Student: The target is a VOC domain-containing protein from the Rhizobium/Agrobacterium group.

Target sequence: MAFESILAGIAVADMQRARVWYSAFFDREPDRVPMATDMEWDFPGGSTVQVFKDEDRAGSSSATLVPDDLDAELARLAELGHQPKERSSGKFEVAIFEDMDGNRLVLAEPA

Starting nanobody sequence: QVQLQESGGGLVQAGGSLRLSCAASGNTLRTYNSGWYRQAPGKEREFVAAINKFSSTAYADSVKGRFTISRDNAKNTVYLQMNSLKPEDTAVYYCASREQQYWGQGTQVTVSS

The two are predicted to dock like this:
């Protein structure tokens, strides 16, 4: 037994602006804010998205999210005004969103 | 269709205060991220403040501590309280909603020395 879980780190320039964006994107407040420069959302299966302040790396992160129903999430996000930057089809249905700093949020579902 | 209408702009002396209002049609401001942006002549439109459905707020560094964004869901209105105004705050202020898909026509704020 080596590793038991993973956190996907997303670097942002401003924590307040990121909280506004990600709480709406995930449709809930962070599950925890361990420090002023770090906030986290937990997902089923023990995974976590960790949004943290790092101005030098802001916009360079990518995370893939696997929704339980991609069409439903796309509809919800569209109602909020979030349009995917890219869509593709193949072995996976993929929709890519960018946050306010240019980080990539990749929603993927097996076709 | 969402329509946004700003009001409350005007001419004010440096150090003074103004309160901007953004009234929206329908019951749309409860669910959308909404915000204030501003554009000075010859400059790009810049972020000022935002509020989400959970009432979490964010501010540009240049206005932190002086400006406060708030929302009144019963009136479907977003406000920007601007205190300790500086000449550098002179701009047209725009209300935006639904991730900047909807914009108002803007209200002029002029801060004289």
């Amino acid at each position: 037994m080596a590793f038991e879980s993973i956190l996907a780190g997303i670097a942002v320039a401003d924590m307040q602006r990121a909280r506004v964006w990600y709480s709406a994107f995930f449709d809930r407040e962070p599950d925890r804010v361990p420090m002023a420069t770090d906030m986290e959302w937990d997902f089923p299966g023990g995974s976590t998205v960790q949004v943290f302040k790092d101005e030098d790396r802001a916009g360079s992160s990518s995370a893939t999210l696997v929704p339980d129903d991609l069409d439903a999430e796309l509809a919800r996000l569209a109602e909020l005004g979030h349009q995917p930057k890219e869509r593709s089809s193949g072995k996976f249905e993929v929709a890519i969103f960018e946050d306010m700093d240019g980080n990539r949020l990749v929603l993927a579902e097996p076709a | 269709q969402v329509q946004l209408q700003e009001s409350g702009g005007g001419l004010v002396q440096a150090g003074g205060s103004l309160r901007l209002s953004c009234a929206a049609s329908g019951n749309t401001l409860r669910t959308y991220n909404s915000g204030w942006y501003r554009q000075a002549p010859g400059k790009e439109r810049e972020f000022v403040a935002a509020i989400n459905k959970f009432s979490s707020t964010a501010y540009a560094d240049s206005v932190k501590g002086r400006f406060t964004i708030s929302r009144d869901n019963a009136k479907n209105t977003v406000y920007l309280q601007m205190n300790s105004l500086k000449p550098e705050d002179t701009a047209v202020y725009y209300c935006a909603s639904r991730e900047q898909q909807y914009w108002g026509q803007g209200t002029q704020v002029t801060v004289s020395s």

Tutor: All structures and binding effects here are computational predictions, with no experimental measurement behind them.

Student: Numbering each chain sequentially, does A58D with Q101Y improve recognition of the target?

Tutor: No, predicted recognition worsens greatly, so the starting sequence remains the template, the best design so far. Binder Ala58 rests against target Gln16 and Arg17, while binder Gln101 grazes target Gly81 and Gln83. The new design has no reliable pose. Aspartate may fit poorly where a methyl group sat, but either substitution could be responsible.

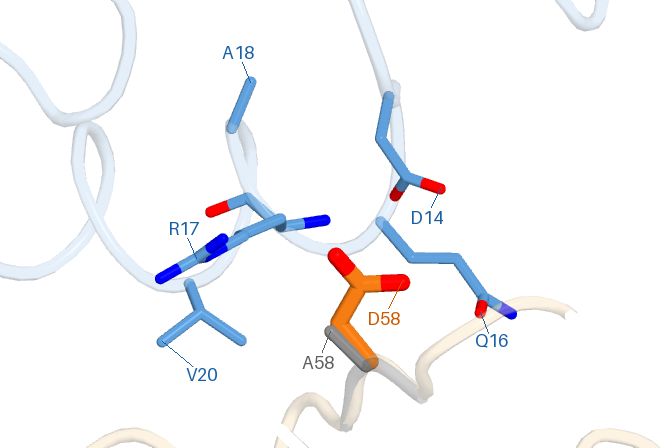
A58D laid onto the template's pose near target Gln16 and Arg17, with the old side chain gray, the new one orange and target residues blue. Dashes in these pictures mark polar contacts in a single prediction; some don't hold up in repeat predictions, and the text doesn't count them.

Student: Could you say whether E99F is favourable for binding?

Tutor: No, it is predicted to be highly unfavourable. Glu99, in the binder's CDR3 loop, lies against target Gly81 and His82. With phenylalanine the binder cannot be placed confidently, perhaps because this target loop needs a polar partner.

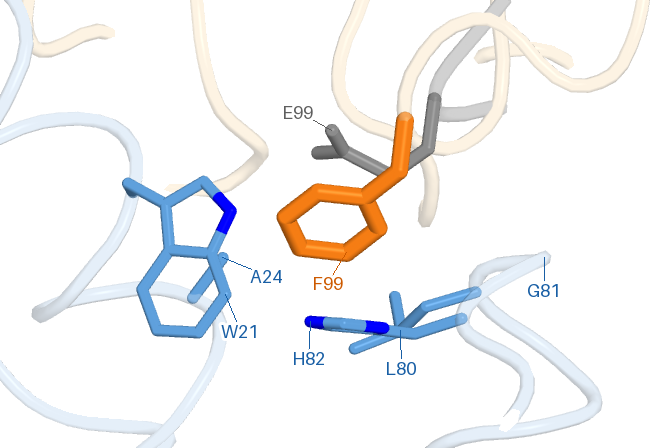
E99F beside target Gly81 and His82.

Student: How's binding affected by E99S?

Tutor: Very negatively, in the prediction. The pose is again uncertain. Serine is polar but short and uncharged, so it may be unable to replace glutamate against target His82.

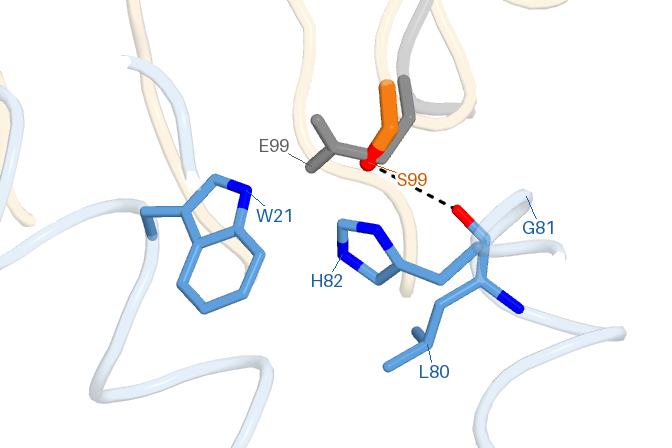
E99S near target Leu80, Gly81 and His82.

Student: Does A50W with N52Y confer improved recognition?

Tutor: No, modelled recognition falls sharply. In the binder's CDR2, Ala50 just reaches target Val20, while Asn52 leans on that valine and hydrogen-bonds to its backbone. No convincing complex emerges with the two aromatics. They may crowd the target helix, though their effects cannot be separated.

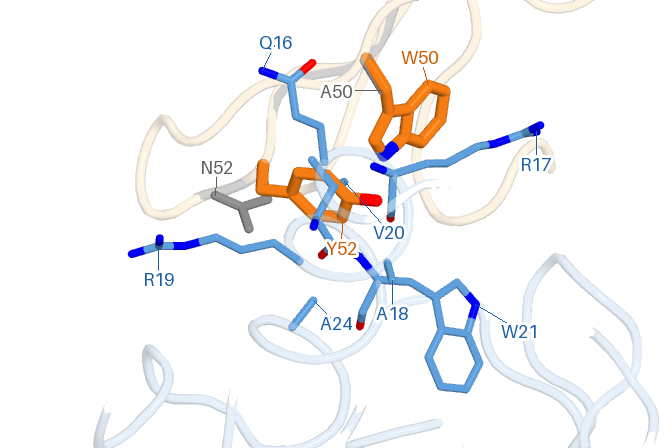
A50W and N52Y laid onto the template's pose around target Arg17, Val20 and Ala24.

Student: Is F54S a favourable change?

Tutor: No, it is computed to be strongly unfavourable. Binder Phe54 spreads across target Ser23, Asp27, Arg28 and Glu29, and serine leaves no dependable pose. Even charged residues offer backbone and methylene surfaces to a ring, and serine probably covers too little of them.

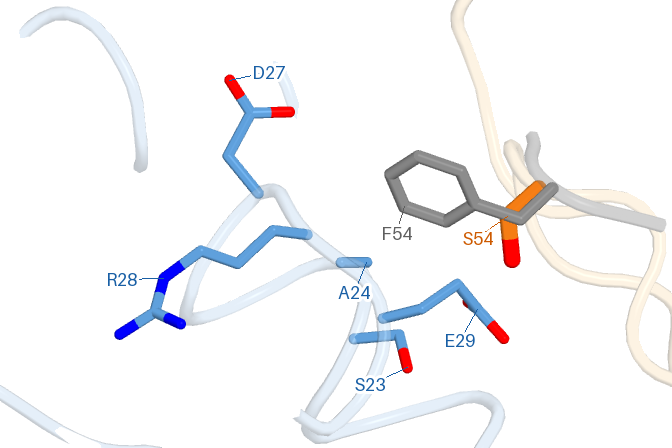
F54S overlaid on the template's pose beside target Ser23, Asp27, Arg28 and Glu29.

Student: How's binding affected by E99I?

Tutor: Predicted binding suffers badly. Isoleucine gives no trustworthy pose in place of glutamate's fit against target Gly81 and His82. Aromatic, small polar and branched replacements all lose, suggesting that glutamate's reach and polar tip matter together.

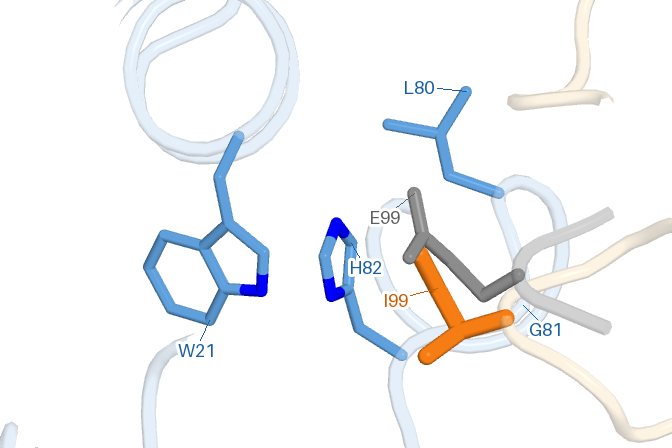
E99I next to target Gly81 and His82.

Student: Does Y32R improve recognition?

Tutor: No, recognition is expected to be far worse. Tyr32, in the binder's CDR1, hydrogen-bonds to target Glu79 and rests on target Leu80. Arginine could in principle pair with the glutamate, yet the binder's placement becomes uncertain. The ring's fit against leucine may be what it cannot replace.

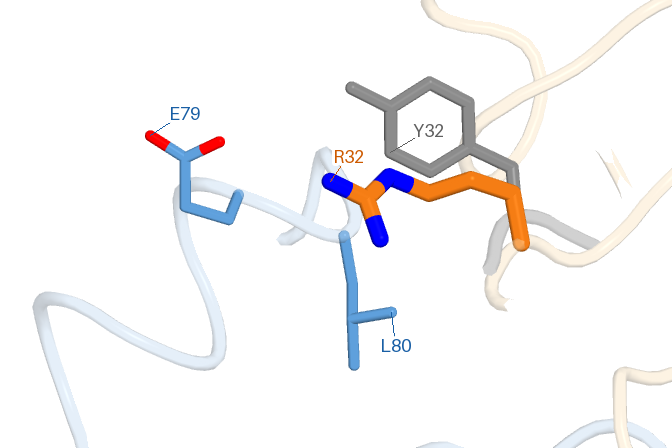
Y32R with target Glu79 and Leu80.

Student: Could you say whether N33V is favourable?

Tutor: Yes, it is predicted to be favourable, and this design becomes the template. Binder Asn33 hydrogen-bonds to the backbone of target Val20, whereas Val33 makes nonpolar contact with that residue. Matching one valine with another plausibly repays the lost bond, since burying an amide costs it interactions with water.

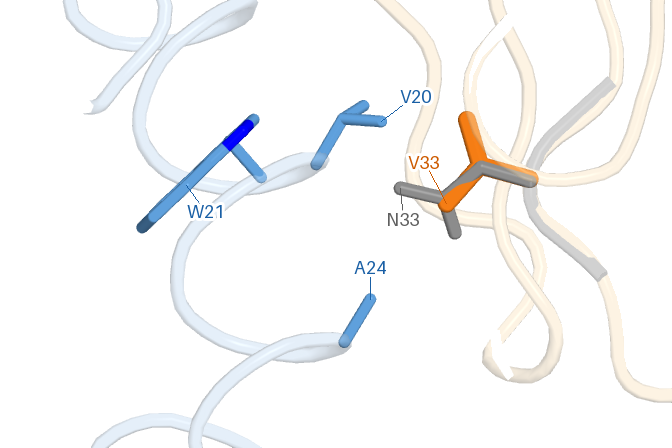
N33V near target Val20, Trp21 and Ala24.

Student: How's binding affected by T31K with Q101L?

Tutor: Positively, by prediction, and both enter the template. Binder residue 31 only brushes target Leu80 before and after. Binder Leu101 stays against target Gly81 but gives up the backbone hydrogen bond that glutamine makes there in the N33V design.

Nearby, binder Tyr32 gains packing against target Glu79, and binder Glu99 gains a hydrogen bond to target His82. Binder Arg98 loses its bond to the backbone of target Ala78 and its contact with Gly81. The benefit may lie in this rearrangement, but neither substitution can be credited alone.

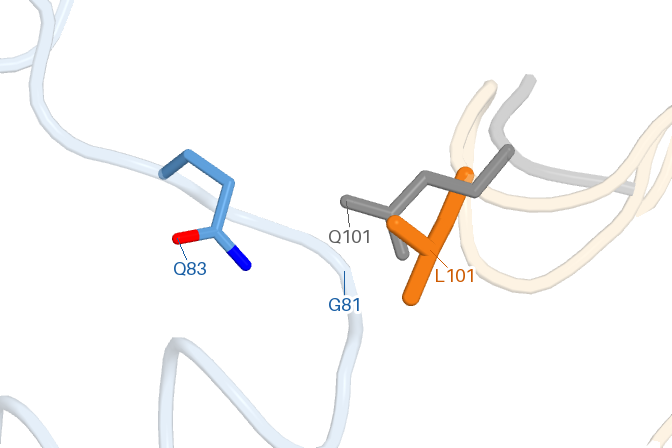
Q101L beside target Gly81 and Gln83.

Student: Does N52D with F54L confer better recognition?

Tutor: No, computed recognition is much worse, with no reliable pose. Aspartate cannot donate a hydrogen bond to the backbone of target Val20 as binder Asn52 can. Leucine lacks the flat face that binder Phe54 lays over target Ser23 and Asp27 through Glu29. Either loss could explain the result.

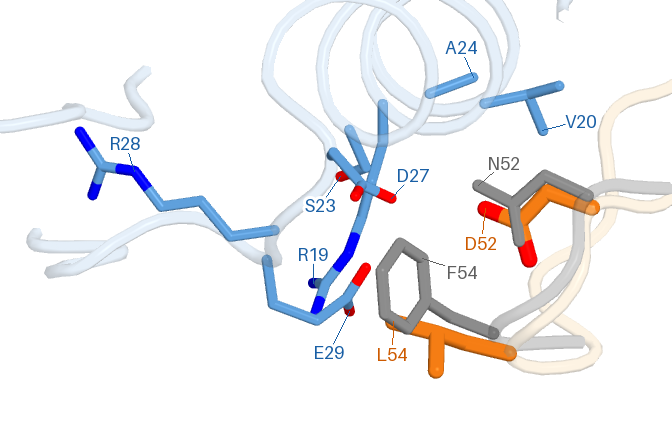
N52D and F54L laid onto the template's pose near target Val20, Ser23, Asp27 and Glu29.

Student: Is F54D favourable for binding?

Tutor: No, it is modelled as very unfavourable, and the binder finds no clear placement. Aspartate removes the ring and would bring negative charge near target Asp27 and Glu29, so repulsion may compound the lost packing.

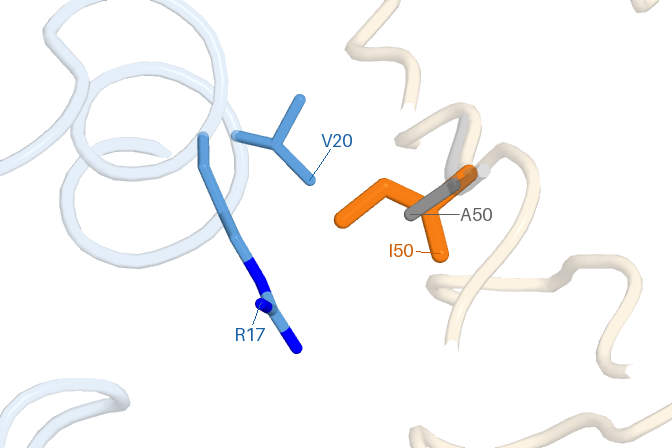
F54D is at issue here only as a binder substitution.

Student: How's binding affected by F54Y with Y59K?Before that pair, though, does A50I, which precedes F54D and uses the same template, improve recognition?

Tutor: No, predicted recognition worsens greatly. Binder Ala50 scarcely meets target Val20, whereas Ile50 presses against it. The added contact does not explain the loss, although the bulk may strain the fit. It is thus a different case from F54D, where a large side chain is removed.

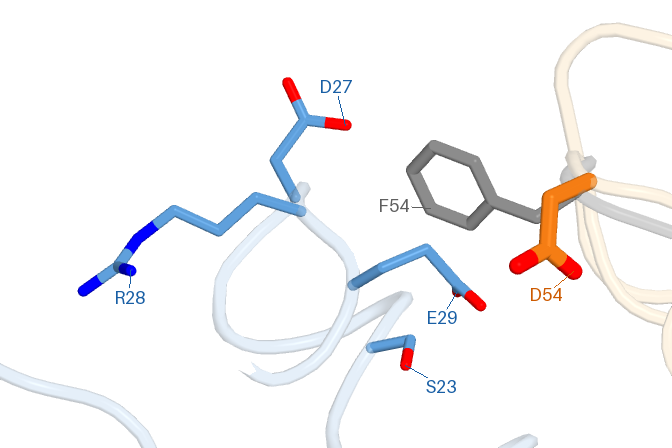
F54D laid onto the template's pose near target Asp27 and Glu29, whereas the preceding close-up shows A50I with target Arg17 and Val20.

Student: And how's binding affected by F54Y with Y59K?

Tutor: Very negatively, in the prediction, with no dependable pose. Tyrosine keeps the ring of binder Phe54 but adds a hydroxyl that the target surface around Ser23 and Asp27 may not accommodate. Binder Tyr59 only skims target Asp14, yet it might support the nanobody's own structure. Either substitution could be at fault.

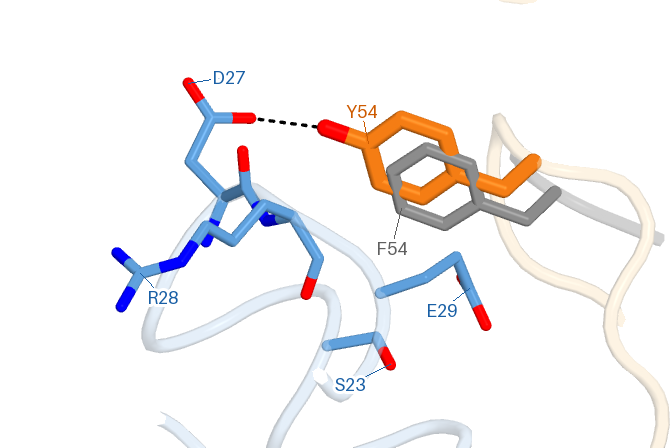
F54Y beside target Ser23, Asp27, Arg28 and Glu29.

Student: Could you say whether K31L is favourable?

Tutor: No, it is predicted to be strongly unfavourable. Lysine and leucine alike only graze target Leu80. Binder Ser56 gains a hydrogen bond to target Glu29, and binder Arg98 gains contact with target Leu80, so the contacts do not explain the drop.

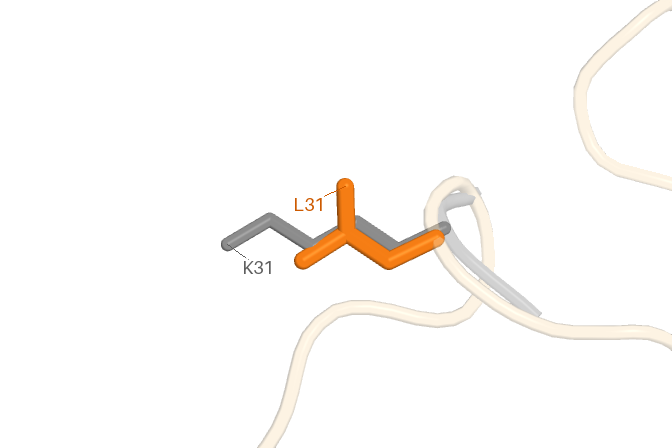
K31L, with no target residue close enough to be drawn.

Student: How's binding affected by E99Q?

Tutor: Negatively, as modelled. Binder Gln99 keeps both the hydrogen bond and the packing with target His82. With shape and contacts so similar, glutamate's negative charge probably contributes.

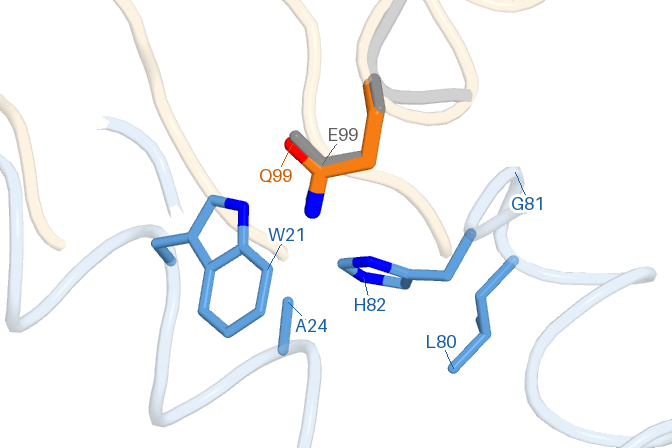
E99Q near target Gly81 and His82.

Student: Does N52T improve recognition?

Tutor: No, expected recognition drops steeply, and the pose is unresolved. Threonine is shorter and branches near the main chain, so it may miss the hydrogen bond that binder Asn52 makes to the backbone of target Val20.

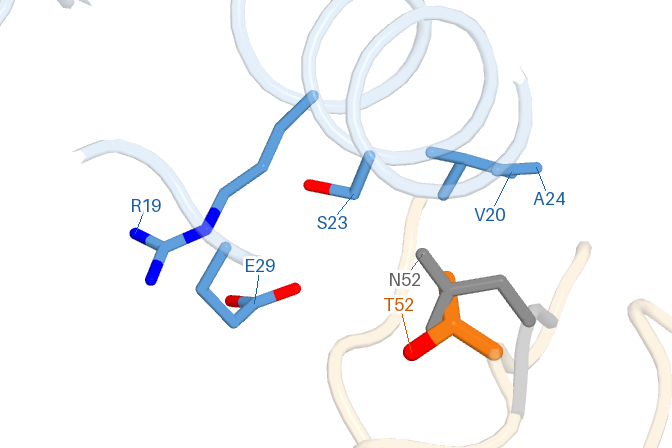
N52T beside target Val20 and Ser23.

Student: Is A58H a favourable change?

Tutor: No, it is computed to be highly unfavourable. Binder Ala58 sits against target Gln16 and Arg17, and histidine yields no convincing complex. Together with the design containing A58D, this suggests there is little spare room.

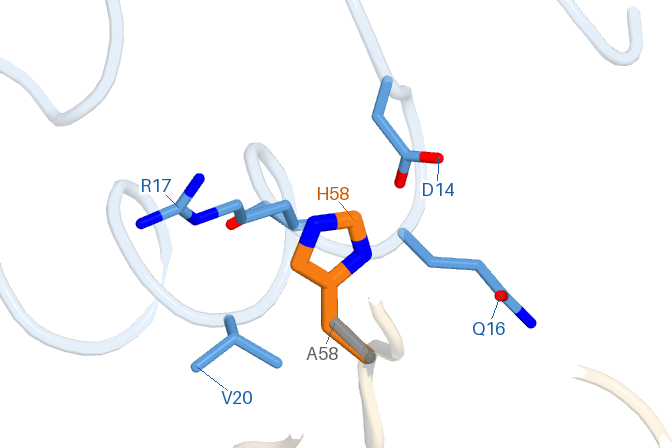
A58H overlaid on the template's pose near target Gln16 and Arg17.

Student: How's binding affected by S56I?

Tutor: Negatively, by prediction. In this template, binder Ser56 lightly touches target Arg19, Val20 and Glu29, while Ile56 packs against them. Covering charged groups with a nonpolar side chain may cost more than the packing returns.

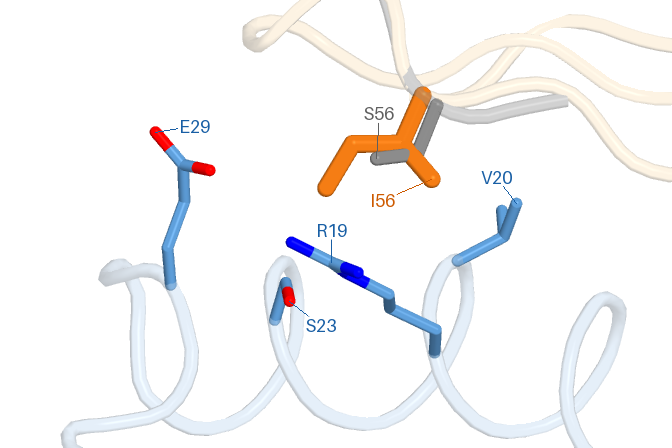
S56I with target Arg19, Val20 and Glu29.

Student: Does R98G confer improved recognition?

Tutor: Yes, predicted recognition improves, and the substitution joins the template. Binder Arg98 packs against target Glu79, forms a salt bridge with it and hydrogen-bonds to its backbone, whereas Gly98 merely brushes target Leu80 and Gly81. Binder Tyr32 also loses its bond and packing with Glu79, while binder Lys31 settles onto Leu80. These contacts hardly explain a gain, though removing a long side chain may let the loops seat more easily.

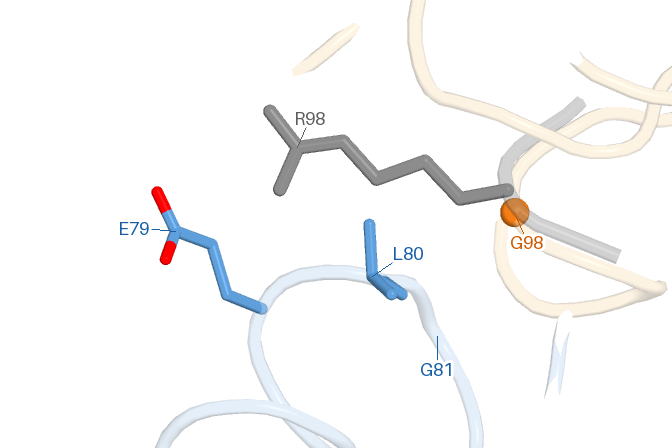
R98G near target Glu79, Leu80 and Gly81.

Student: Which design is best overall?

Tutor: The one carrying T31K, N33V, R98G and Q101L. It is predicted to bind far better than the start, with a confidently modelled interface.

Its sequence: QVQLQESGGGLVQAGGSLRLSCAASGNTLRKYVSGWYRQAPGKEREFVAAINKFSSTAYADSVKGRFTISRDNAKNTVYLQMNSLKPEDTAVYYCASGEQLYWGQGTQVTVSS

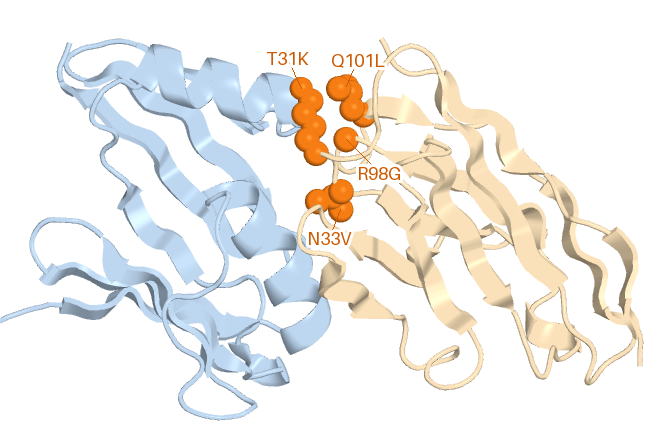
The whole complex, with the target pale blue, the binder pale orange and side chains that differ from the start as orange spheres.

Student: What does this target want from a binder?

Tutor: Around target Val20, the predictions favour a compact nonpolar Val33 and a backbone-bonding Asn52 on the binder, with small alanines at 50 and 58. They favour binder Phe54 across target Ser23 and Asp27 through Glu29.

Near target Leu80, they favour binder Tyr32 and Lys31, the latter also forming a salt bridge with target Glu79 in the best design. Glycine is preferred to arginine at binder position 98, and glutamate at 99 suits target His82. Binder Leu101 rests on target Gly81, though its own contribution is not isolated.

Other modelled contacts go untested: binder Phe47 lies on target Arg17, and binder Lys53 and Lys64 pair with target Asp27 and Asp14, respectively.

The predictions discourage added bulk at binder positions 50, 56 and 58, losing the rings at 32 and 54, and replacing Lys31, Asn52 or Glu99. Extra contacts alone are a poor guide to predicted binding here.